Nanobody designs against the quinol monooxygenase YgiN

The target is the quinol monooxygenase YgiN from Variovorax, or possibly one domain of it.

Target sequence: MKRMIRYRLKADCVAENERLAAAVYEELRRVRPAGLRYATFRLDDGVSFVHLVSYEENTATDTLTSLASFKAFTAGVRDRCEDPPVTTELKEIGSYGFFDR

Starting nanobody, numbered sequentially along the chain: EVQLVESGGGLVQPGGSLRLSCAASGYTYSIGAMGWYRQAPGKGREFVAAITSSGSTTYADSVKGRFTISRDNSKNTVYLQMNSLRAEDTAVYYCAAEPKDSYFARYWGQGTQVTVSS

Computed backbone of the complex, before any changes:
Amino acid sequence: MKRMIRYRLKADCVAENERLAAAVYEELRRVRPAGLRYATFRLDDGVSFVHLVSYEENTATDTLTSLASFKAFTAGVRDRCEDPPVTTELKEIGSYGFFDR
Amino acid sequence: EVQLVESGGGLVQPGGSLRLSCAASGYTYSIGAMGWYRQAPGKGREFVAAITSSGSTTYADSVKGRFTISRDNSKNTVYLQMNSLRAEDTAVYYCAAEPKDSYFARYWGQGTQVTVSS
């Protein structure tokens, strides 16, 4: 399972969003959940963000969402946005250096 | 539409206890987790506790050991037992429901006020 989430922030919310996202990655490095791949990118406009999330087969899909830091990050994300998050399901056509196993 | 109704808020002295309840109804899809968030005046909404449909629990560090979340599967109701309350726990407490397989989607209740004051 692979998904993309895209949103655009209010300009004065970028620093807070990145601080909360950094806390998620700090927890991920400590917990090291198996079967989860997760990445976050800020686009060149400085205010738009893309998250990629992937779970291997037979992986619990609540692994990321169960982290306390992720719940803290998502609690206010809609309030930080000019354009709210949109989730898009992805079908992998190819991968090199990301999801290839 | 998912509707979430909170109850159990009120005024309590430091060191006291309260139990919050949240009943979920009116949904046509699976709920993956339910939980509690809080918002103090002039601050953002802060995660407090959550429980998944399988019973796994998650707590914010600030409430571990003092708060306990539980779920009644037969009633789609979650409870937050709050013990050893402190002034910094004063906030509006919001129930939230997370649809299964949705990462950023969340349904919110109206909130219930908890005030810890001597």

Every structure and every effect on binding described here is a computational prediction, and nothing has been measured.

The first design changes the nanobody with Tyr59→Lys in CDR2 and Asp101→Lys in CDR3. Tyr59 only grazes the target's Ala68, while Asp101 hydrogen-bonds through its backbone to the target's Arg3. The design ranks about the same, so the starting sequence remains the incumbent. Lys59 finds no lasting partner, and Lys101 merely brushes the target's Arg3 and Thr87. The binder's Tyr103 stops packing against Arg3 but gains a hydrogen bond to the backbone of the target's Thr61, which may offset the losses.

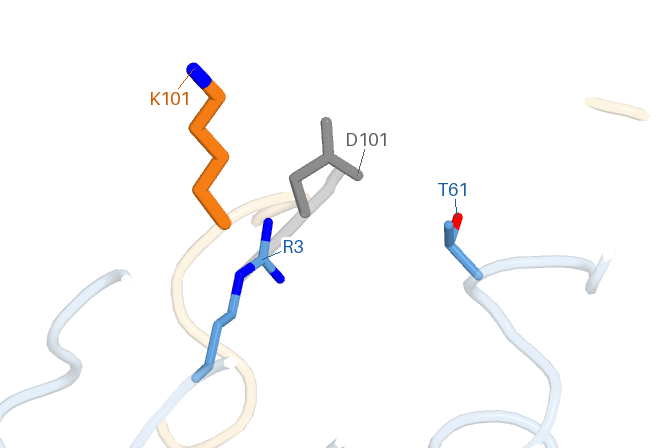
Asp101→Lys near the target's Arg3 and Thr61, with the old side chain in gray, the new one in orange and target residues in blue. Dashes in these pictures mark polar contacts in a single prediction; the description keeps to bonds found in a majority of the models.

Next come Asp101→Gly and Arg106→Phe, both in CDR3. Asp101 has its backbone bond to the target's Arg3, and Arg106 both hydrogen-bonds to and lies against the target's helical Thr74. This pair ranks far worse, with no reliable model of the complex. Phenylalanine cannot replace arginine's hydrogen bond, and glycine may loosen the loop, but their effects cannot be separated.

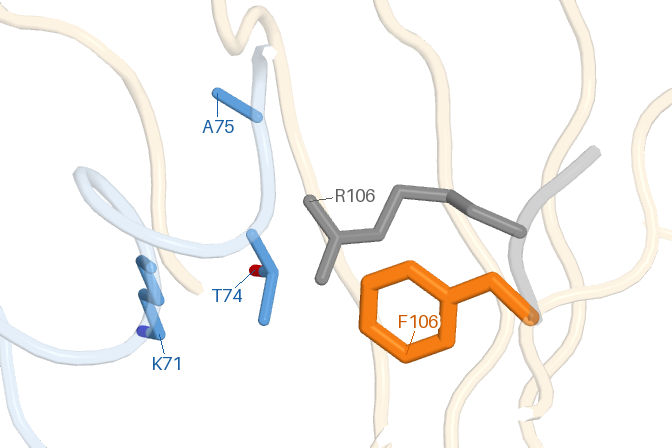
Arg106→Phe with the target's Lys71, Thr74 and Ala75.

Thr58→Met in CDR2 is then combined with Arg106→Pro. Thr58 hydrogen-bonds to the backbone of the target's Ser66 and rests against Ala68, while Arg106 holds the target's Thr74. The result ranks far worse and has no trustworthy binding geometry. Both mutations remove a hydrogen-bonding side chain, and proline also constrains the backbone, so either could be responsible.

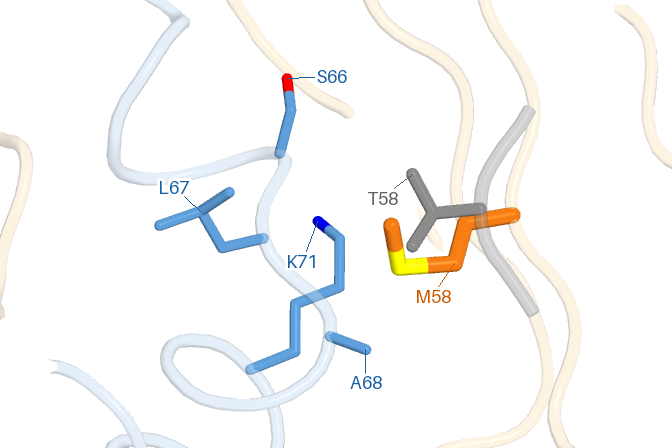
Thr58→Met with the target's Ser66, Leu67, Ala68 and Lys71.

Another design pairs Asp101→Gly with Tyr103→Thr. Asp101 bonds to the target's Arg3, and the Tyr103 ring in CDR3 spreads across the target's Met1, Arg3, Val53, Tyr55, Leu64 and Thr65. It ranks far better and becomes the incumbent, carrying both mutations forward. Gly101 keeps the backbone bond, which needs no side chain, and Thr103 settles against the target's Ile5 and Phe70. The binder's Tyr37 and Arg106 lose their packing on the target's Lys71 and Thr74, respectively. A smaller residue on a more pliable loop may seat better between the target's sheet and helices, though neither mutation can be credited alone.

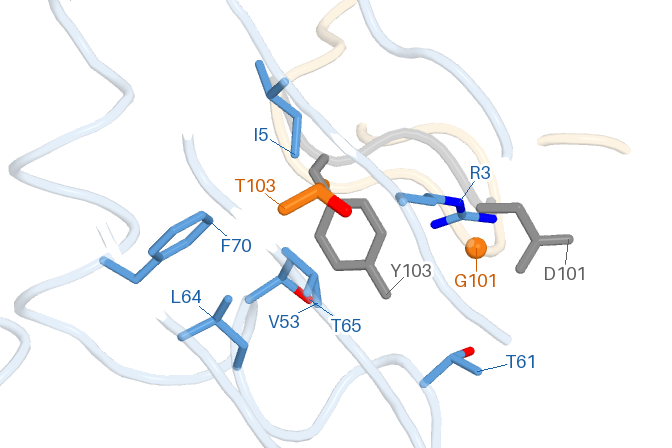
Tyr103→Thr and Asp101→Gly with the target's Arg3, Ile5, Val53, Leu64, Thr65 and Phe70.

On that background, Ser102→Asp and Arg106→Glu add acidic groups to CDR3. Ser102 lightly contacts the target's Arg3 and Thr65, and Arg106 still hydrogen-bonds to the target's Thr74. The design ranks far worse, and the nanobody cannot be placed with confidence. Carboxylates are costly to strip of water, and these two may lack suitable partners despite the nearby Arg3.

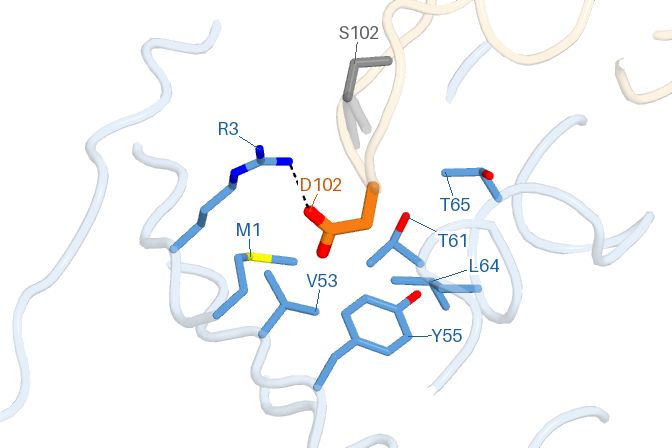
Ser102→Asp with target residues including Arg3, Val53, Tyr55 and Thr65.

Phe104→Tyr and Arg106→Tyr follow. Phe104, in CDR3, fills a largely hydrophobic pocket formed by the target's strand residues Ile5, Tyr7 and His51, helix residues Phe70, Phe73, Thr74 and Val77, and loop residue Pro85. Arg106 bonds to Thr74 at its rim. Together the mutations rank far worse and yield no dependable complex. The added hydroxyl at 104 may fit the pocket poorly, and a rigid ring at 106 may not reach Thr74 as arginine does.

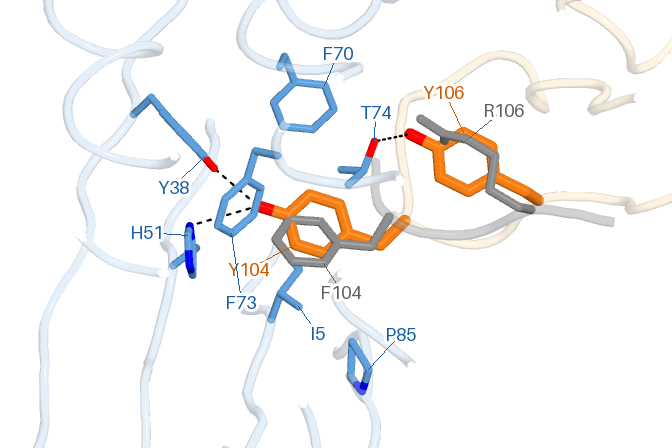
Phe104→Tyr and Arg106→Tyr with target residues including Ile5, His51, Phe70, Phe73 and Thr74.

The next design makes Ala33→Asp in CDR1 and Arg106→Lys. Ala33 has no consistent contact with the target, while Arg106 has its hydrogen bond to the target's Thr74. This one ranks better, and both mutations enter the new incumbent. Asp33 hydrogen-bonds to the target's Ser66 and forms a salt bridge with the target's Lys71, which already pairs with the binder's Glu98. Lys106 keeps the bond to Thr74 and packs against it too. In this model the binder's Thr103 hydrogen-bonds to the target's Arg3 while lying against Ile5. The gain plausibly comes from adding a complementary charge while retaining a flexible donor at 106, but the share of each is unknown.

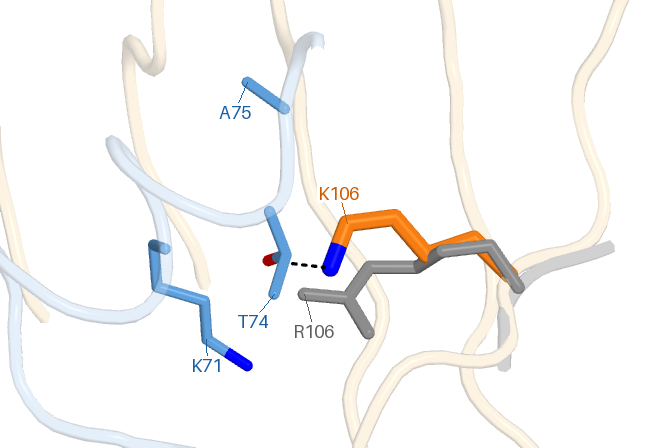
Arg106→Lys with the target's Lys71, Thr74 and Ala75.

In CDR2, Ser53→Arg and Ser56→Arg replace residues that make no persistent contact with the target. The design ranks far worse than the incumbent. Arg53 finds no partner, while Arg56 forms a salt bridge with the target's Asp62. Meanwhile the binder's Thr103 loses the target's Ile5, and Phe104 loses the target's Tyr7 and His51. The arginines may shift the nanobody enough to draw CDR3 partly out of its pocket, a cost that a peripheral salt bridge does not appear to repay.

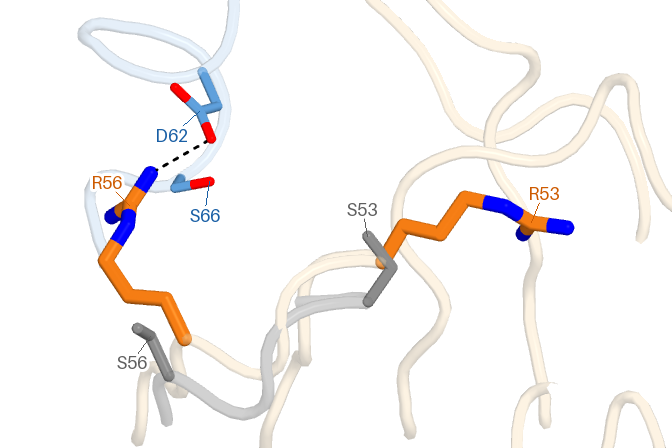
Ser56→Arg and Ser53→Arg with the target's Asp62 and Ser66.

Gly101→Ile and Thr103→Ile alter two residues that hydrogen-bond to the target's Arg3, with Thr103 also touching Ile5. They rank far worse, leaving the binding mode unresolved. A bulky, β-branched residue at 101 may disfavor the loop's shape, and isoleucine at 103 lacks threonine's hydroxyl. This design alone cannot say which matters.

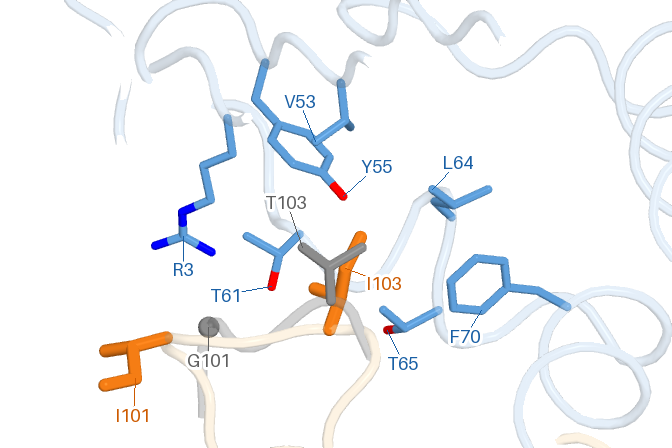
Thr103→Ile and Gly101→Ile with target residues including Arg3, Val53, Leu64 and Phe70.

Glu98→Trp and Ser102→Gln are tried together in CDR3. Glu98 forms a salt bridge with the target's Lys71, and Ser102 skims the target's Arg3 and Thr65. Their replacement ranks far worse, and no credible complex emerges. Exchanging a charge partner of Lys71 for a large neutral ring is a likely cause, although the longer glutamine may contribute.

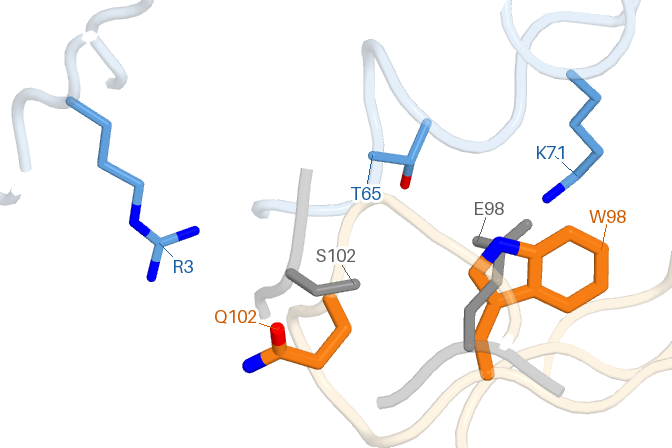
Glu98→Trp and Ser102→Gln with the target's Arg3, Thr65 and Lys71.

Thr103→Tyr restores the starting residue, alongside Lys106→Leu. In the incumbent, Thr103 contacts the target's Arg3 and Ile5, and Lys106 bonds to and packs against the target's Thr74. The combination ranks far worse, with the nanobody's position uncertain. Leucine offers Thr74 no hydrogen bond, and tyrosine brings back the bulk whose removal accompanied the earlier large gain. Both may count against it.

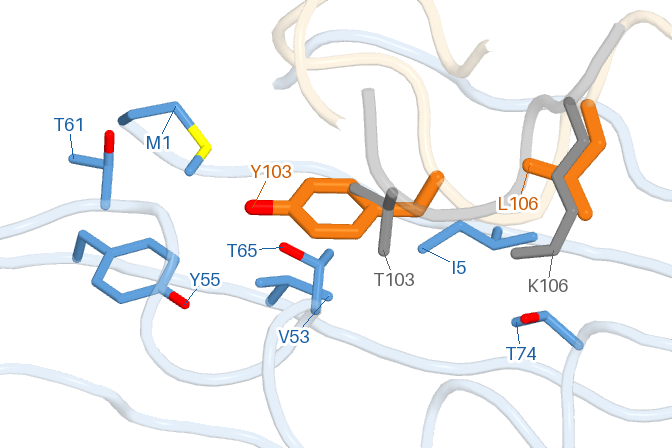
Thr103→Tyr and Lys106→Leu with target residues including Ile5, Val53, Tyr55 and Thr74.

A further design uses Ser102→Ile and Thr103→Met. Ser102 sits loosely by the target's Arg3 and Thr65, while Thr103 bonds to Arg3 and touches Ile5. It ranks far worse. Ile102 hardly reaches the target's Thr87, and Met103 packs against the target's Ile5, Thr65 and Phe70 with a backbone hydrogen bond to Thr87. The framework residue Trp108 gains contact with the target's Ala75, but the bonds from position 103 to Arg3 and from Asp33 to the target's Ser66 disappear. The larger side chains seem to reseat the nanobody at the expense of its polar contacts.

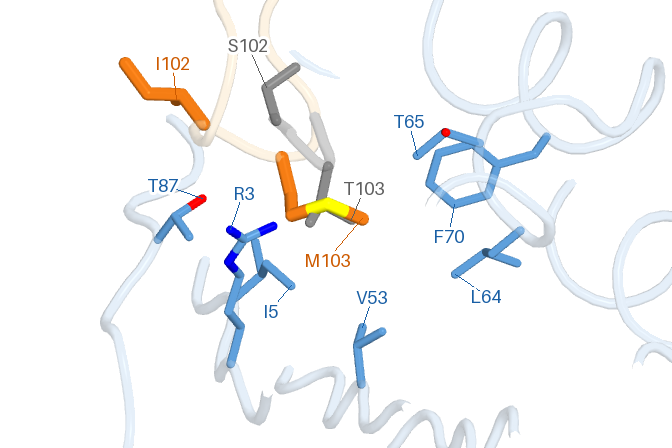
Thr103→Met and Ser102→Ile with target residues including Arg3, Ile5, Thr65, Phe70 and Thr87.

Gly101→Ala is then paired with Thr103→Tyr, again at the residues that bond to the target's Arg3 and, for Thr103, touch Ile5. The ranking is far worse. Ala101 only grazes the target's Arg3 and Thr87, while Tyr103 packs against the target's Arg3, Ile5, Val53, Leu64 and Thr65 and bonds to the Thr61 backbone. The binder's Lys100 and Ser102 gain hydrogen bonds to Arg3 and Thr87, respectively. However, Asp33 loses the target's Ser66, and the framework's Phe47 loses the target's Ala72. Accommodating the ring may disturb the fit along the helices, despite the added CDR3 contacts.

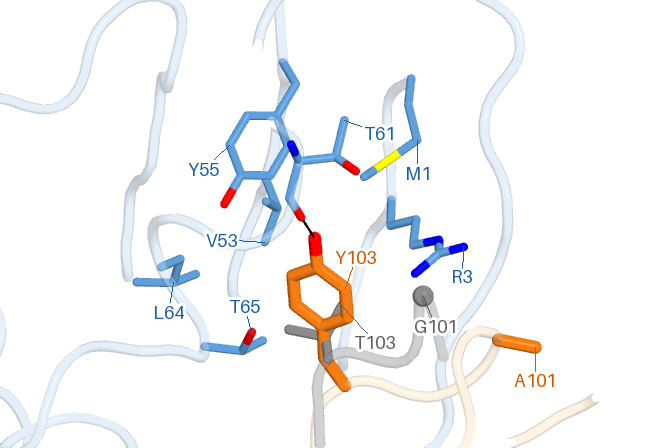
Thr103→Tyr and Gly101→Ala with target residues including Arg3, Val53, Thr61, Leu64 and Thr65.

Thr103→Pro and Phe104→Tyr change the residue beside the target's Arg3 and Ile5 and the one filling its hydrophobic pocket. This design ranks worse. Pro103 lies against the target's Thr65 and Phe70. Tyr104 keeps the target's Ile5, Phe70, Thr74 and Pro85 but loses Tyr7, His51, Phe73 and Val77. Although the binder's Trp108 gains the target's Ala75, Asp33 and Gly101 lose their bonds to the target's Ser66 and Arg3. The ring appears less fully buried, whether because of its hydroxyl or because proline reshapes the loop.

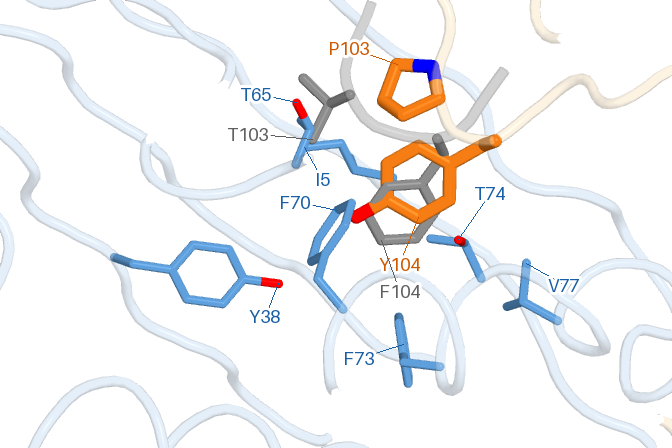
Phe104→Tyr and Thr103→Pro with target residues including Ile5, Thr65, Phe70, Phe73 and Val77.

Ser102→Trp and Phe104→Ser move the aromatic bulk along CDR3. Ser102 has only slight contact with the target's Arg3 and Thr65, whereas Phe104 occupies the pocket. The pair ranks far worse and gives no convincing bound arrangement. Serine would leave the pocket mostly empty, and tryptophan at 102 is probably misplaced to compensate.

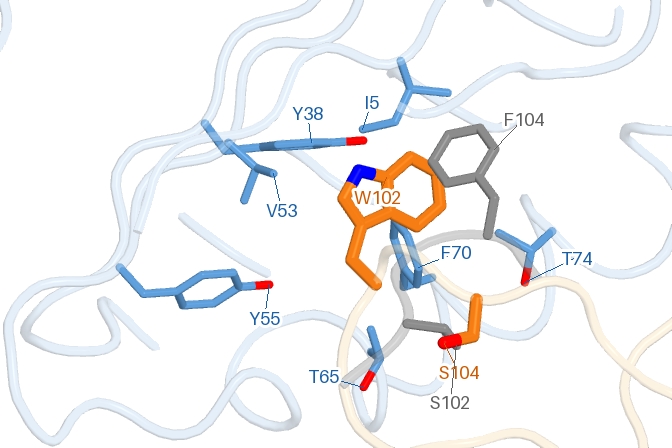
Phe104→Ser and Ser102→Trp, laid onto the earlier design's pose, with target residues including Ile5, Val53, Phe70 and Thr74.

Gly101→Asp comes with Thr103→Ile, replacing the backbone partner of the target's Arg3 and the threonine that contacts Arg3 and Ile5. The design ranks level with the incumbent, which stays in place. Asp101 retains the backbone bond, and Ile103 trades threonine's hydrogen bond for packing against the target's Ile5, Val53, Tyr55, Thr61 and Phe70. The earlier Ile101/Ile103 design differs from this one only at 101, which points to Ile101 as its problem. Glycine is evidently not required there, and a compact, β-branched residue at 103 can work without a hydroxyl.

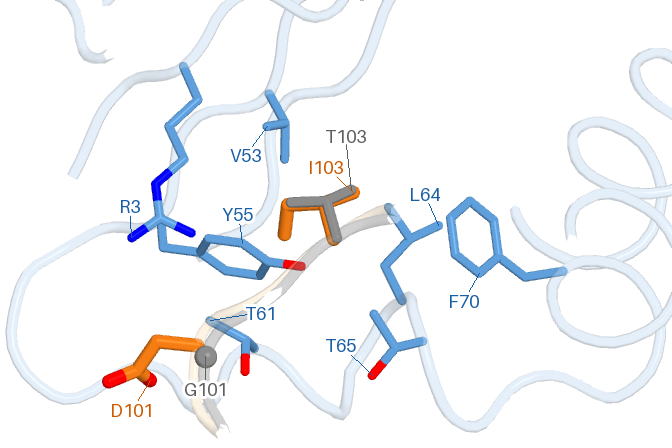
Thr103→Ile and Gly101→Asp with target residues including Arg3, Val53, Tyr55, Thr61 and Phe70.

Asp33→Glu is combined with Gly101→Ile. Asp33 engages the target's Ser66 and Lys71, and Gly101 bonds to the target's Arg3. The outcome ranks far worse, without a well-defined complex. Glutamate keeps the charge but may overreach Ser66. Since Ile101 is already suspect, this says little about Glu33 itself.

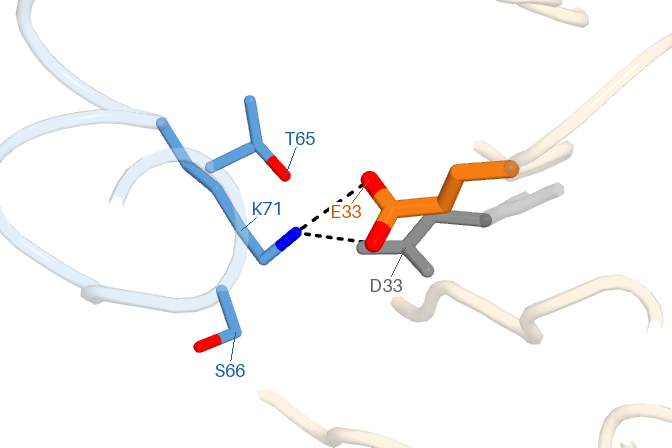
Asp33→Glu with the target's Thr65, Ser66 and Lys71.

The best design overall carries Ala33→Asp, Asp101→Gly, Tyr103→Thr and Arg106→Lys. It ranks far better than the starting nanobody, and its interface is predicted with confidence.

Final sequence: EVQLVESGGGLVQPGGSLRLSCAASGYTYSIGDMGWYRQAPGKGREFVAAITSSGSTTYADSVKGRFTISRDNSKNTVYLQMNSLRAEDTAVYYCAAEPKGSTFAKYWGQGTQVTVSS

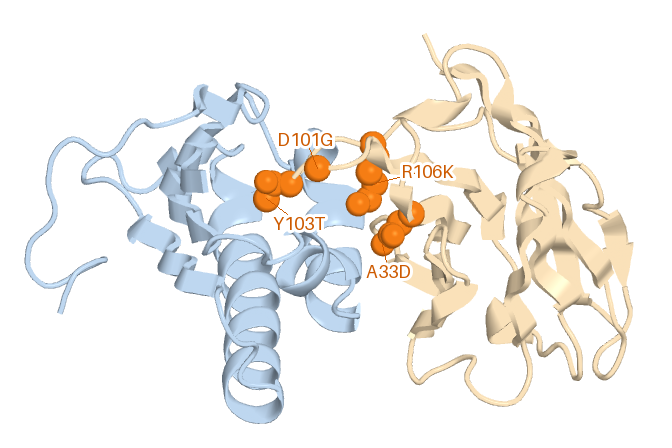
The whole final complex, with the target in pale blue, the binder in pale orange and the side chains that differ from the start as orange spheres.

For this target, the predictions favor a CDR3 that places Phe104 in the pocket lined by the target's Ile5, Tyr7, His51, Phe70, Phe73, Thr74, Val77 and Pro85. Beside it they favor a compact residue at binder position 103, either threonine or, with Asp101, isoleucine. Glycine or aspartate at 101 can present the backbone to the target's Arg3, and serine is the only residue supported at 102. Along the target's helices, the preferred arrangement has the binder's Asp33 and Glu98 pairing with Lys71, Asp33 and Thr58 bonding to Ser66, and lysine or arginine at 106 bonding to Thr74. The binder's Tyr37, Phe47 and Ala50 supply packing across the target's Ala68, Lys71, Ala72 and Ala75, though they were never varied.

The predictions disfavor isoleucine at binder position 101, tyrosine or methionine at 103, replacement of Phe104 or Glu98, non-basic residues at 106, and paired arginines at 53 and 56. Because every design changes two positions, most of these cautions are inferences from pairs. Added contacts do not appear to improve predicted binding when they unseat Phe104 or cost the polar contacts along the helices.